User: The surface to be covered is a patch of helices and loops, part charged and part hydrophobic, on a DNA-binding helix-turn-helix protein from Oscillospiraceae. The binder is a nanobody, numbered sequentially rather than by an antibody scheme.

Target: MGTEKSTLAIEIGRRIAERRKQLGLTQAQAAEKAGLTQQFFASVETGAKNIRAESIIKVSRALNISADFLLTGIVTDLDRHQVMKMLEPLDERQFLEIQNIIRDILKFGGCPPEI

Starting nanobody: EVQLLESGGGLVQPGGSLRLSCAASGRGLSSLTMAWFRQAPGKERELVSEIQPGGRIFYADSVKGRFTISRDNSKNTLYLQMNSLKPEDTAVYYCNAQVPLAYYVPSYWGQGTLVTVSS

Here is the predicted structure of the unmutated complex.
């Protein structure tokens, strides 16, 4: 019978696979980088195995992504704060260009522009 | 925005050496994850080596002991020293830079430089 545990394992595996592909890594390379076997890594990606705490630490470091996001899929307020910190050193001209980029993303994504 | 330009590829005999360079502009390398990838004809692009901002280095098993990744932050340049080259190292080598964000990895690629190892 399908369970919450099985559903969660599938979603964690999907996020791991998506990040791995963004980094341009095969499963074998990601596993090697994480210090895990390829068979274990593949089983985690499919949701066939639950990932243990030690392994999630290894995977999150290998893929340069937070364990919190891998486990929950939720973008936190802390993560949004980090984006705001990236904007602090921009001068006024650079900041206005970022606004234009954001406006274009919102327009392309189908969201009505606030302005 | 990061712009990357590779150089140093060419034809070399088995057992020979080459040094690849990747000149970066638009942003300093010290805060980026830098890497070399390669793609042989008919094969998937594969990670060769990576250096993280803190200096942690990764090598694929196929190149360990033969290749050395390094960077010179003052010259904004990434290097790959390739020794004991084999025919299976023949590929187009790509410089890659990644901005390590929590859920999104903006990734920048060079145009590639061809390395041919032929007897």
């Amino acid at each position: 019978m399908g369970t919450e545990k099985s559903t969660l394992a599938i979603e964690i595996g999907r996020r791991i696979a998506e990040r791995r592909k963004q980094l341009g890594l095969t499963q074998a390379q990601a596993a090697e980088k994480a210090g895990l076997t390829q068979q274990f890594f593949a089983s985690v990606e499919t949701g066939a195995k639950n990932i243990r705490a030690e392994s999630i630490i290894k995977v999150s470091r290998a893929l340069n992504i937070s364990a919190d996001f891998l486990l929950t899929g939720i973008v936190t307020d802390l993560d949004r704060h980090q984006v705001m910190k990236m904007l602090e050193p921009l001068d006024e001209r650079q900041f206005l260009e970022i606004q234009n980029i954001i406006r274009d993303i919102l327009k392309f994504g189908g969201c009505p522009p606030e302005i | 925005e990061v712009q990357l330009l590779e150089s140093g590829g060419g034809l070399v005999q088995p057992g020979g050496s080459l040094r690849l360079s990747c000149a970066a502009s638009g942003r300093g390398l010290s805060s980026l994850t830098m890497a070399w990838f390669r793609q042989a004809p008919g094969k998937e692009r594969e990670l060769v080596s990576e250096i993280q901002p803190g200096g942690r280095i990764f090598y694929a098993d196929s190149v360990k002991g033969r290749f050395t990744i390094s960077r010179d932050n003052s010259k904004n340049t990434l290097y790959l020293q390739m020794n004991s080259l084999k025919p299976e190292d023949t590929a187009v080598y790509y410089c890659n830079a990644q901005v390590p964000l929590a859920y999104y990895v903006p990734s920048y690629w060079g145009q590639g430089t061809l390395v041919t190892v032929s007897s």

Expert: Every structure and binding outcome here is a computer prediction, not a measurement. The starting nanobody has no reliably modelled position on the target. Each mutant is compared with the parent sequence, meaning the best design so far.

User: Does Tyr103→Phe, in CDR3, gain or lose affinity?

Expert: It gains predicted affinity and becomes the parent sequence. The nanobody now settles into a defined position, with Phe103 against the target's Phe69, Val75 and Val83. Removing the hydroxyl plausibly suits this hydrophobic patch.

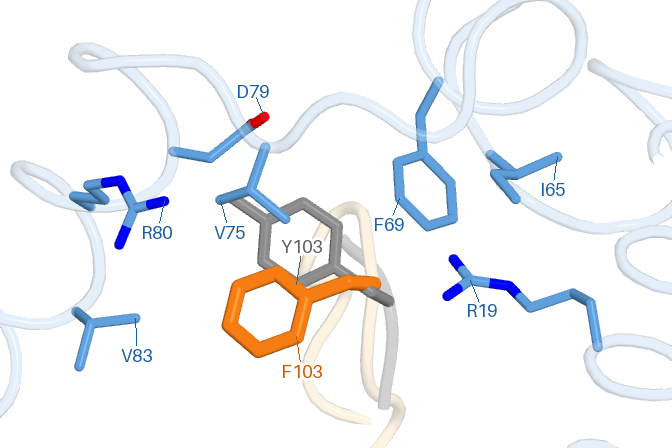
Tyr103→Phe near target Phe69, Val75 and Val83, with the old side chain gray, the new one orange and target residues blue. The close-ups each come from a single predicted structure, whose polar contacts are dashed; the discussion ignores those that don't recur across predictions.

User: With Glu50→Lys in CDR2 and Val105→Pro in CDR3, would it hold on more firmly?

Expert: No, much less firmly in the model, which finds no convincing placement. Glu50 forms a salt bridge with the target's Lys33, which lysine would repel. Val105 rests on the target's Arg19 and Leu23, where proline could distort the loop. Either substitution may be responsible.

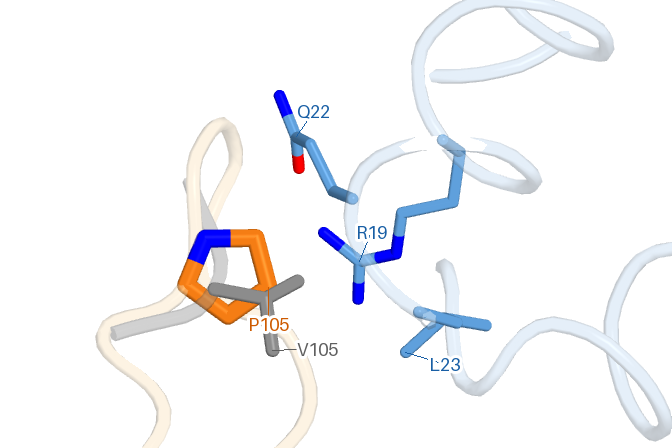
Val105→Pro overlaid on the parent's pose, near target Arg19, Gln22 and Leu23.

User: Do Ala102→Asp and Pro106→Asp, both in CDR3, enhance affinity?

Expert: No, predicted affinity is comparable, so the parent stays. Ala102 touches the target's Asp79 and makes a backbone hydrogen bond to Arg19. Asp102 instead hydrogen-bonds to Ser66 and adds packing on Ile65 and Phe69, but its charge lies near Asp79, perhaps cancelling the benefit. Pro106 has no lasting contact, and Asp106 only grazes the target's Met86.

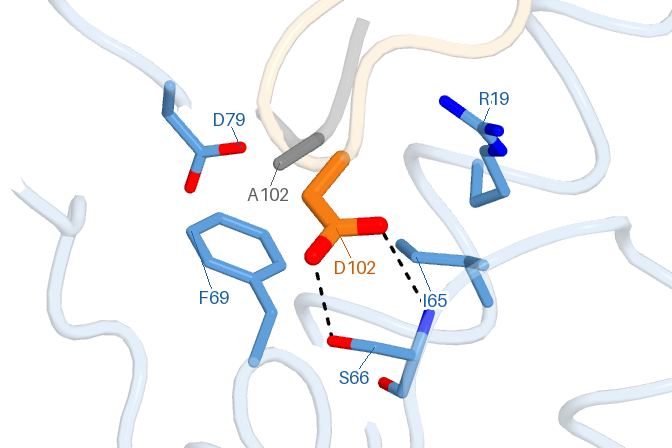
Ala102→Asp near target Arg19, Ser66, Phe69 and Asp79.

User: Is Phe58→His, in CDR2, worth synthesizing for tighter binding?

Expert: No, it is predicted to bind worse. Phe58 lies against the target's Glu32 and Lys33, and with histidine the docking becomes uncertain. The smaller, more polar ring may support this particular arrangement less well.

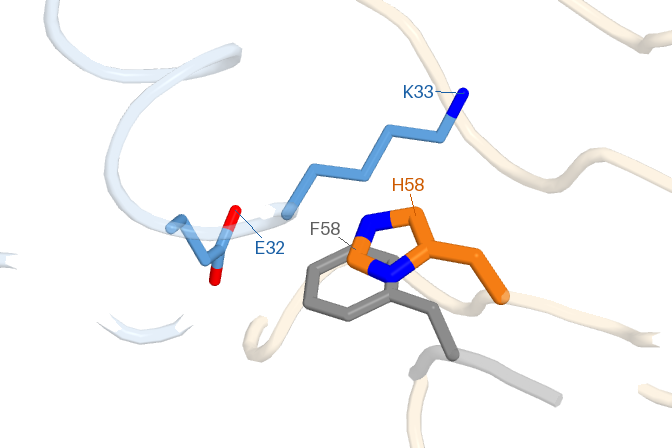
Phe58→His near target Glu32 and Lys33.

User: Is Phe58→Pro with Val105→Ile better, worse or the same?

Expert: Much worse, by prediction, with no dependable binding position. Proline removes the ring that covers the target's Glu32 and Lys33 and may disturb the nanobody's strand. Isoleucine adds bulk beside the target's Arg19 and Leu23. Their effects cannot be separated.

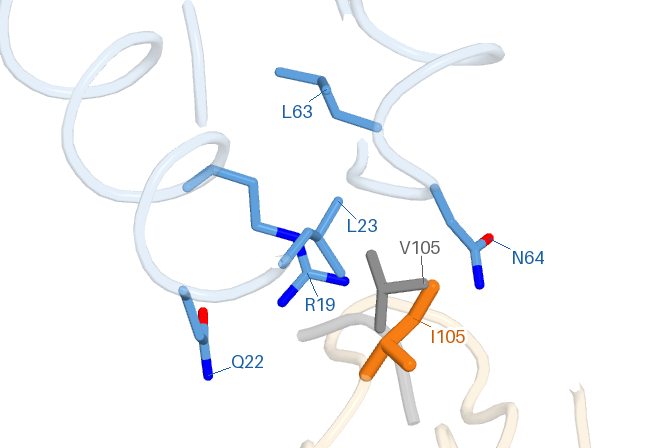
Val105→Ile near target Arg19, Gln22 and Leu23.

User: Does Glu50→Asn gain or lose affinity?

Expert: It loses a great deal of predicted affinity, and the complex is no longer well defined. Asparagine is shorter and neutral, so it cannot keep the salt bridge to the target's Lys33. As this substitution comes alone, it suggests that the charge pair helps anchor the nanobody.

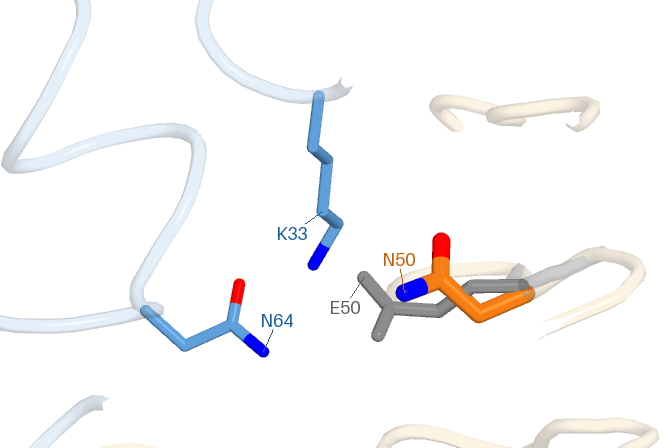
Glu50→Asn overlaid on the parent's pose, near target Lys33 and Asn64.

User: Would Arg27→Lys, in CDR1, give a firmer hold?

Expert: No, the modelled hold is about as firm as before, and the parent is unchanged. Neither side chain touches the target consistently, so exchanging one positive charge for another has little to act on.

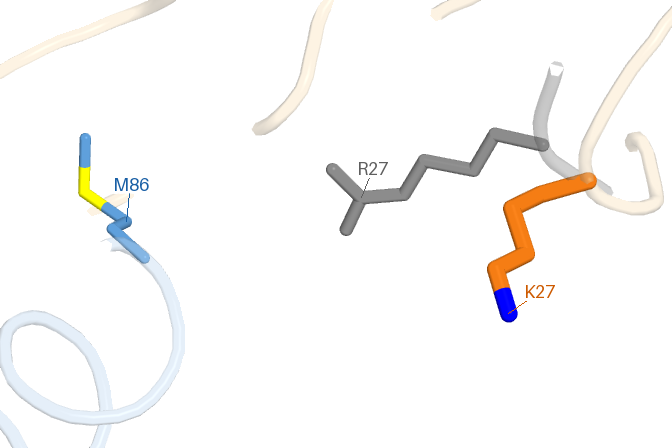
Arg27→Lys with target Met86.

User: Does Arg56→Ala in CDR2, together with Phe103→His, enhance affinity?

Expert: No, predicted affinity is diminished and the placement becomes unreliable. Removing Arg56 should relieve repulsion from the target's Arg61, but histidine may fit less well than phenylalanine against the target's Phe69, Val75 and Val83. Neither is tested alone, so the cause is open.

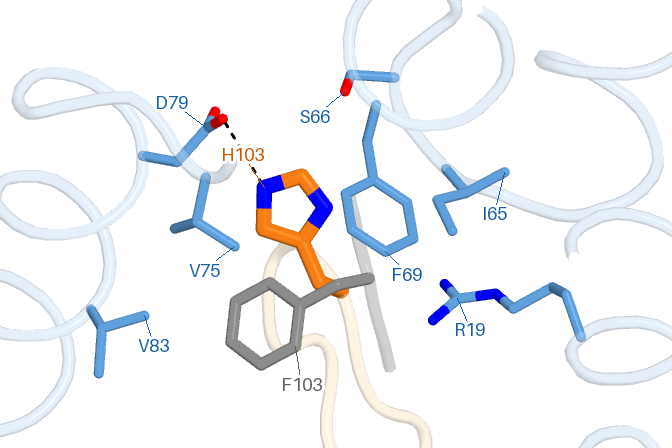
Phe103→His near target Phe69, Val75 and Val83.

User: Is a mutant with Thr33→Asn in CDR1, Glu50→Gly, Ala102→Ser and Tyr104→Trp worth making?

Expert: No, it is expected to bind far worse, with no settled position. In the parent, Thr33 brushes the target's Asn64, Tyr104 brushes Arg19 and Gln22, and Ala102 contacts Arg19 and Asp79. Glycine at 50 removes the salt bridge to the target's Lys33. Judging by Glu50→Asn, that could suffice, although the others may contribute.

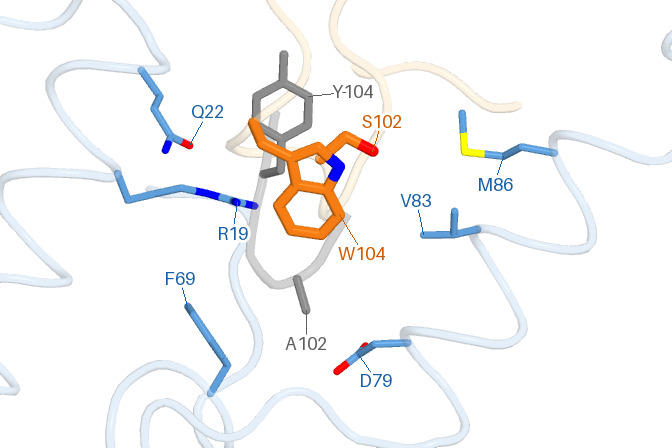
Ala102→Ser and Tyr104→Trp overlaid on the parent's pose, near target Arg19, Gln22 and Asp79.

User: Is Arg27→Trp with Ala102→Asp better, worse or the same?

Expert: Better in the prediction, and both substitutions enter the parent sequence. Where arginine has no stable partner, Trp27 reaches the target's Met86. Asp102 again trades the bond to Arg19 for bonds to Ser66 and packing on Ile65 and Phe69, still close to Asp79. Its earlier appearance in a neutral pair hints that tryptophan's large hydrophobic face matters, without proving it.

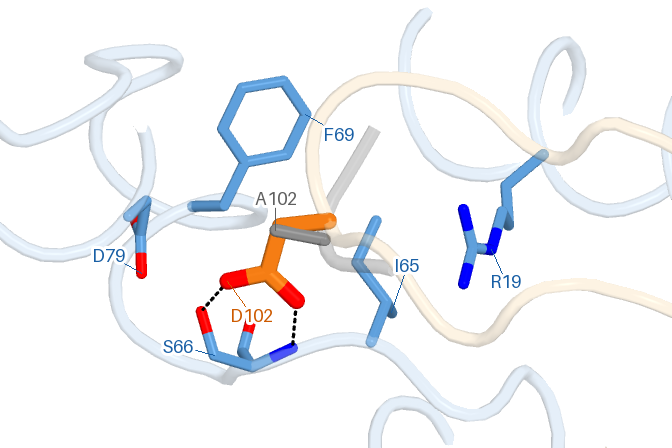
Ala102→Asp near target Ile65, Ser66, Phe69 and Asp79.

User: Does the combination of Val99→Arg, Leu101→Phe, Phe103→Lys and Pro106→Asp, all in CDR3, gain or lose affinity?

Expert: It gains greatly in predicted affinity and is the new parent sequence. The nanobody shifts on the target. Val99 only skims the target's Met86, whereas Arg99 rests on Met84. Phe101 keeps leucine's backbone bond to Arg19 but exchanges Met86 for Asp77, Arg80, His81 and Met84. Lys103 still lies on Phe69 and Val75, presumably through its hydrocarbon stem, and adds a backbone bond to Gln22. Unlike the unengaged proline, Asp106 hydrogen-bonds to the target's His81 and forms a salt bridge with Lys85, despite nearby Glu88.

Elsewhere, the nanobody's Glu1 pairs backbone to backbone with the target's Glu88 and Leu90 and touches Pro89, while Asp102 leaves Ile65 and Ser66. No single substitution can take the credit.

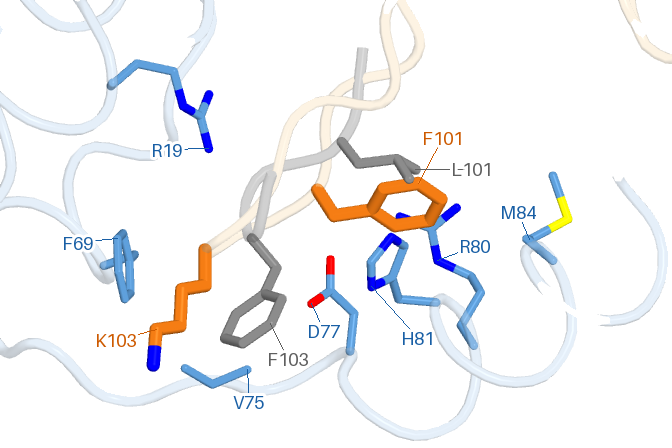
Leu101→Phe and Phe103→Lys near target Phe69, Val75, Arg80, His81 and Met84.

User: Would Phe58→Leu with Asp106→Glu hold the target more firmly?

Expert: No, far less firmly, as modelled. Leu58 still covers the target's Glu32 and Lys33. Glu106 keeps the salt bridge to Lys85 but loses the hydrogen bond to His81. The nanobody's Glu1 and Trp27 lose their bonds to the target's Leu90, and new contacts with Leu23, Gly24 and Glu32 apparently do not compensate. The longer acid may nudge the nanobody out of register, though leucine could also be responsible.

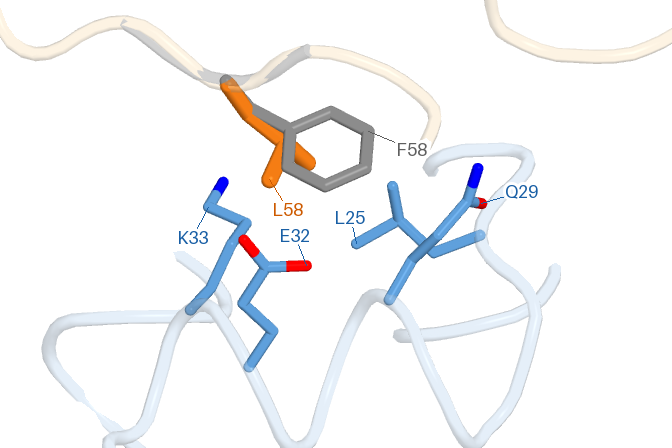
Phe58→Leu near target Glu32 and Lys33, with the old binder overlaid on the new pose.

User: Does Phe58→His enhance affinity in this parent?

Expert: No, computed affinity is comparable, and Phe58 stays. Histidine keeps contact with the target's Lys33 but not Glu32. The nanobody's Trp27 picks up the target's Glu88, while Val105 loses a backbone bond to Gln22. The same substitution was harmful earlier, so the interface may now depend less on this ring.

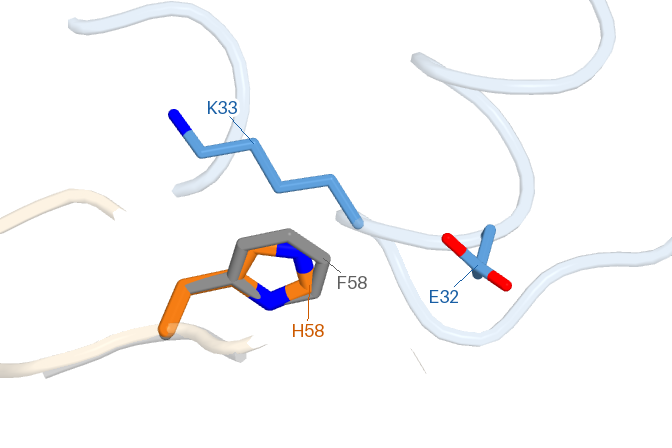
Phe58→His beside target Glu32 and Lys33.

User: Is Asp106→His worth synthesizing?

Expert: No, predicted binding is much worse. The hydrogen bond to the target's His81 and the salt bridge to Lys85 both disappear, leaving glancing contact with Asp79 and His81. The nanobody's Phe101 gains the target's Asp79, but Glu1 lets go of Glu88, Pro89 and Leu90. The short acid seems to help position the whole nanobody.

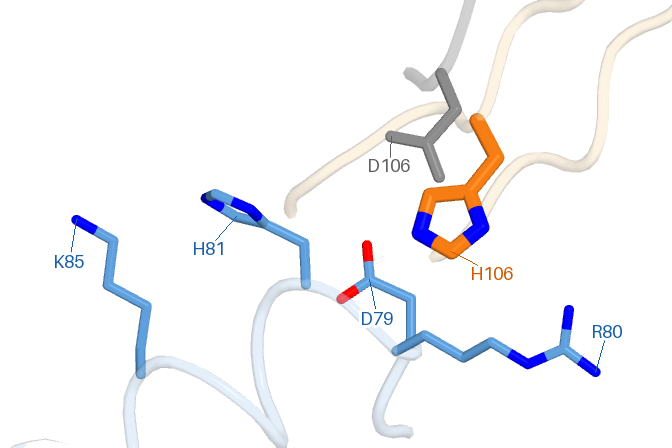
Asp106→His near target Asp79, His81 and Lys85.

User: Is restoring two starting residues, Trp27→Arg and Phe101→Leu, better, worse or the same?

Expert: Far worse, according to the model. Trp27 packs against the target's Met84, Leu87 and Phe95, and bonds to the backbone of Leu87 and Leu90. Arginine bonds to the backbone of Leu90 and Asp91 but packs only against Phe95. Leu101 gives up the target's Arg80 and Met84, and Glu1 loses Pro89 and Leu90. Broad aromatic faces probably cover this region better, though each one's share is unknown.

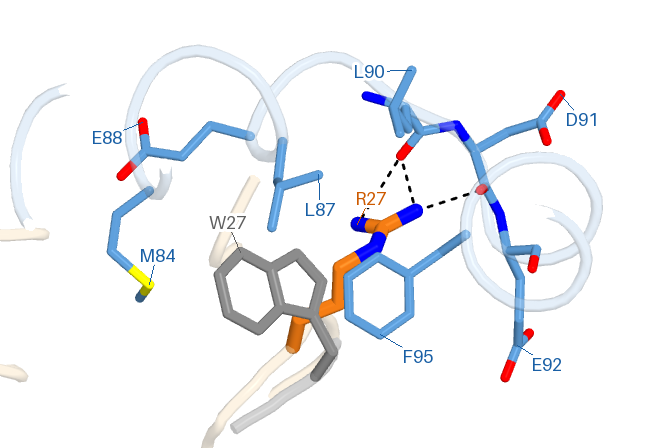
Trp27→Arg near target Met84, Leu87, Leu90 and Phe95.

User: Does Gln52→Asn, in CDR2, gain or lose affinity?

Expert: Neither; predicted affinity is conserved, and the parent stands. Gln52 only brushes the target's Arg61 and Asn64, and the shorter asparagine makes no lasting contact. Val105's backbone bond to the target's Gln22 also goes, again at no evident cost.

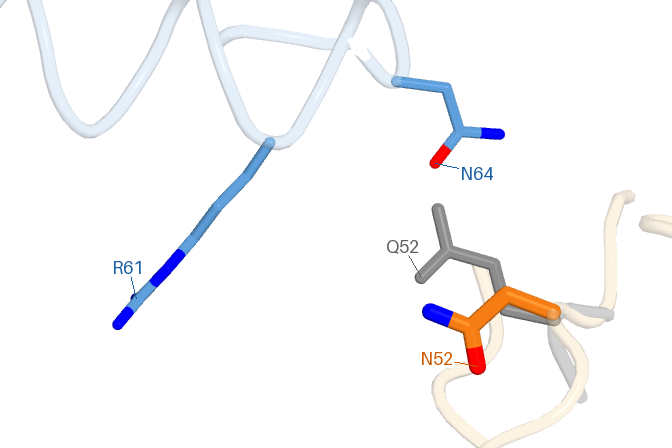
Gln52→Asn near target Arg61 and Asn64.

User: Which design is best overall, and what does this target want?

Expert: The best carries Trp27, Arg99, Phe101, Asp102, Lys103 and Asp106. It has a confidently modelled interface and far stronger predicted binding than the start.

Final nanobody: EVQLLESGGGLVQPGGSLRLSCAASGWGLSSLTMAWFRQAPGKERELVSEIQPGGRIFYADSVKGRFTISRDNSKNTLYLQMNSLKPEDTAVYYCNAQRPFDKYVDSYWGQGTLVTVSS

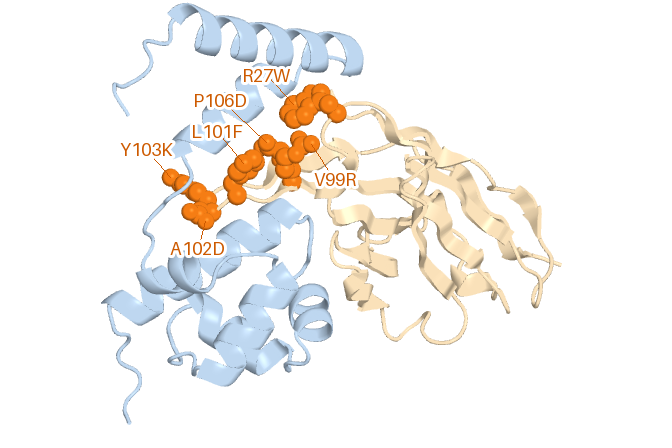
The whole final complex, with the target pale blue, the nanobody pale orange and side chains that differ from the start as orange spheres.

The predictions favor two acidic anchors on the nanobody, each supported by a single substitution: Glu50 facing the target's Lys33, and Asp106 facing His81 and Lys85. They also favor aromatics at 27 and 101, tested together, with tryptophan on the target's Met84, Leu87 and Phe95 and phenylalanine on Arg80, His81 and Met84.

Position 103 appears to need nonpolar surface against the target's Phe69 and Val75, from a phenyl ring or a lysine stem. Asp102 ends up hydrogen-bonded to the target's Thr76 and Asp77, and Val105 rests on Arg19, Gln22 and Leu23, though neither is tested alone. Position 52 tolerates asparagine, and 58 tolerates histidine in the final design.

The predictions argue against removing either anchor's charge or giving up both aromatics, and suggest caution with a longer acid at 106 or proline at 58 or 105. They also disfavor changes that pull the nanobody's Glu1 away from the target's Pro89 and Leu90, a loss shared by every weaker mutant of the final design.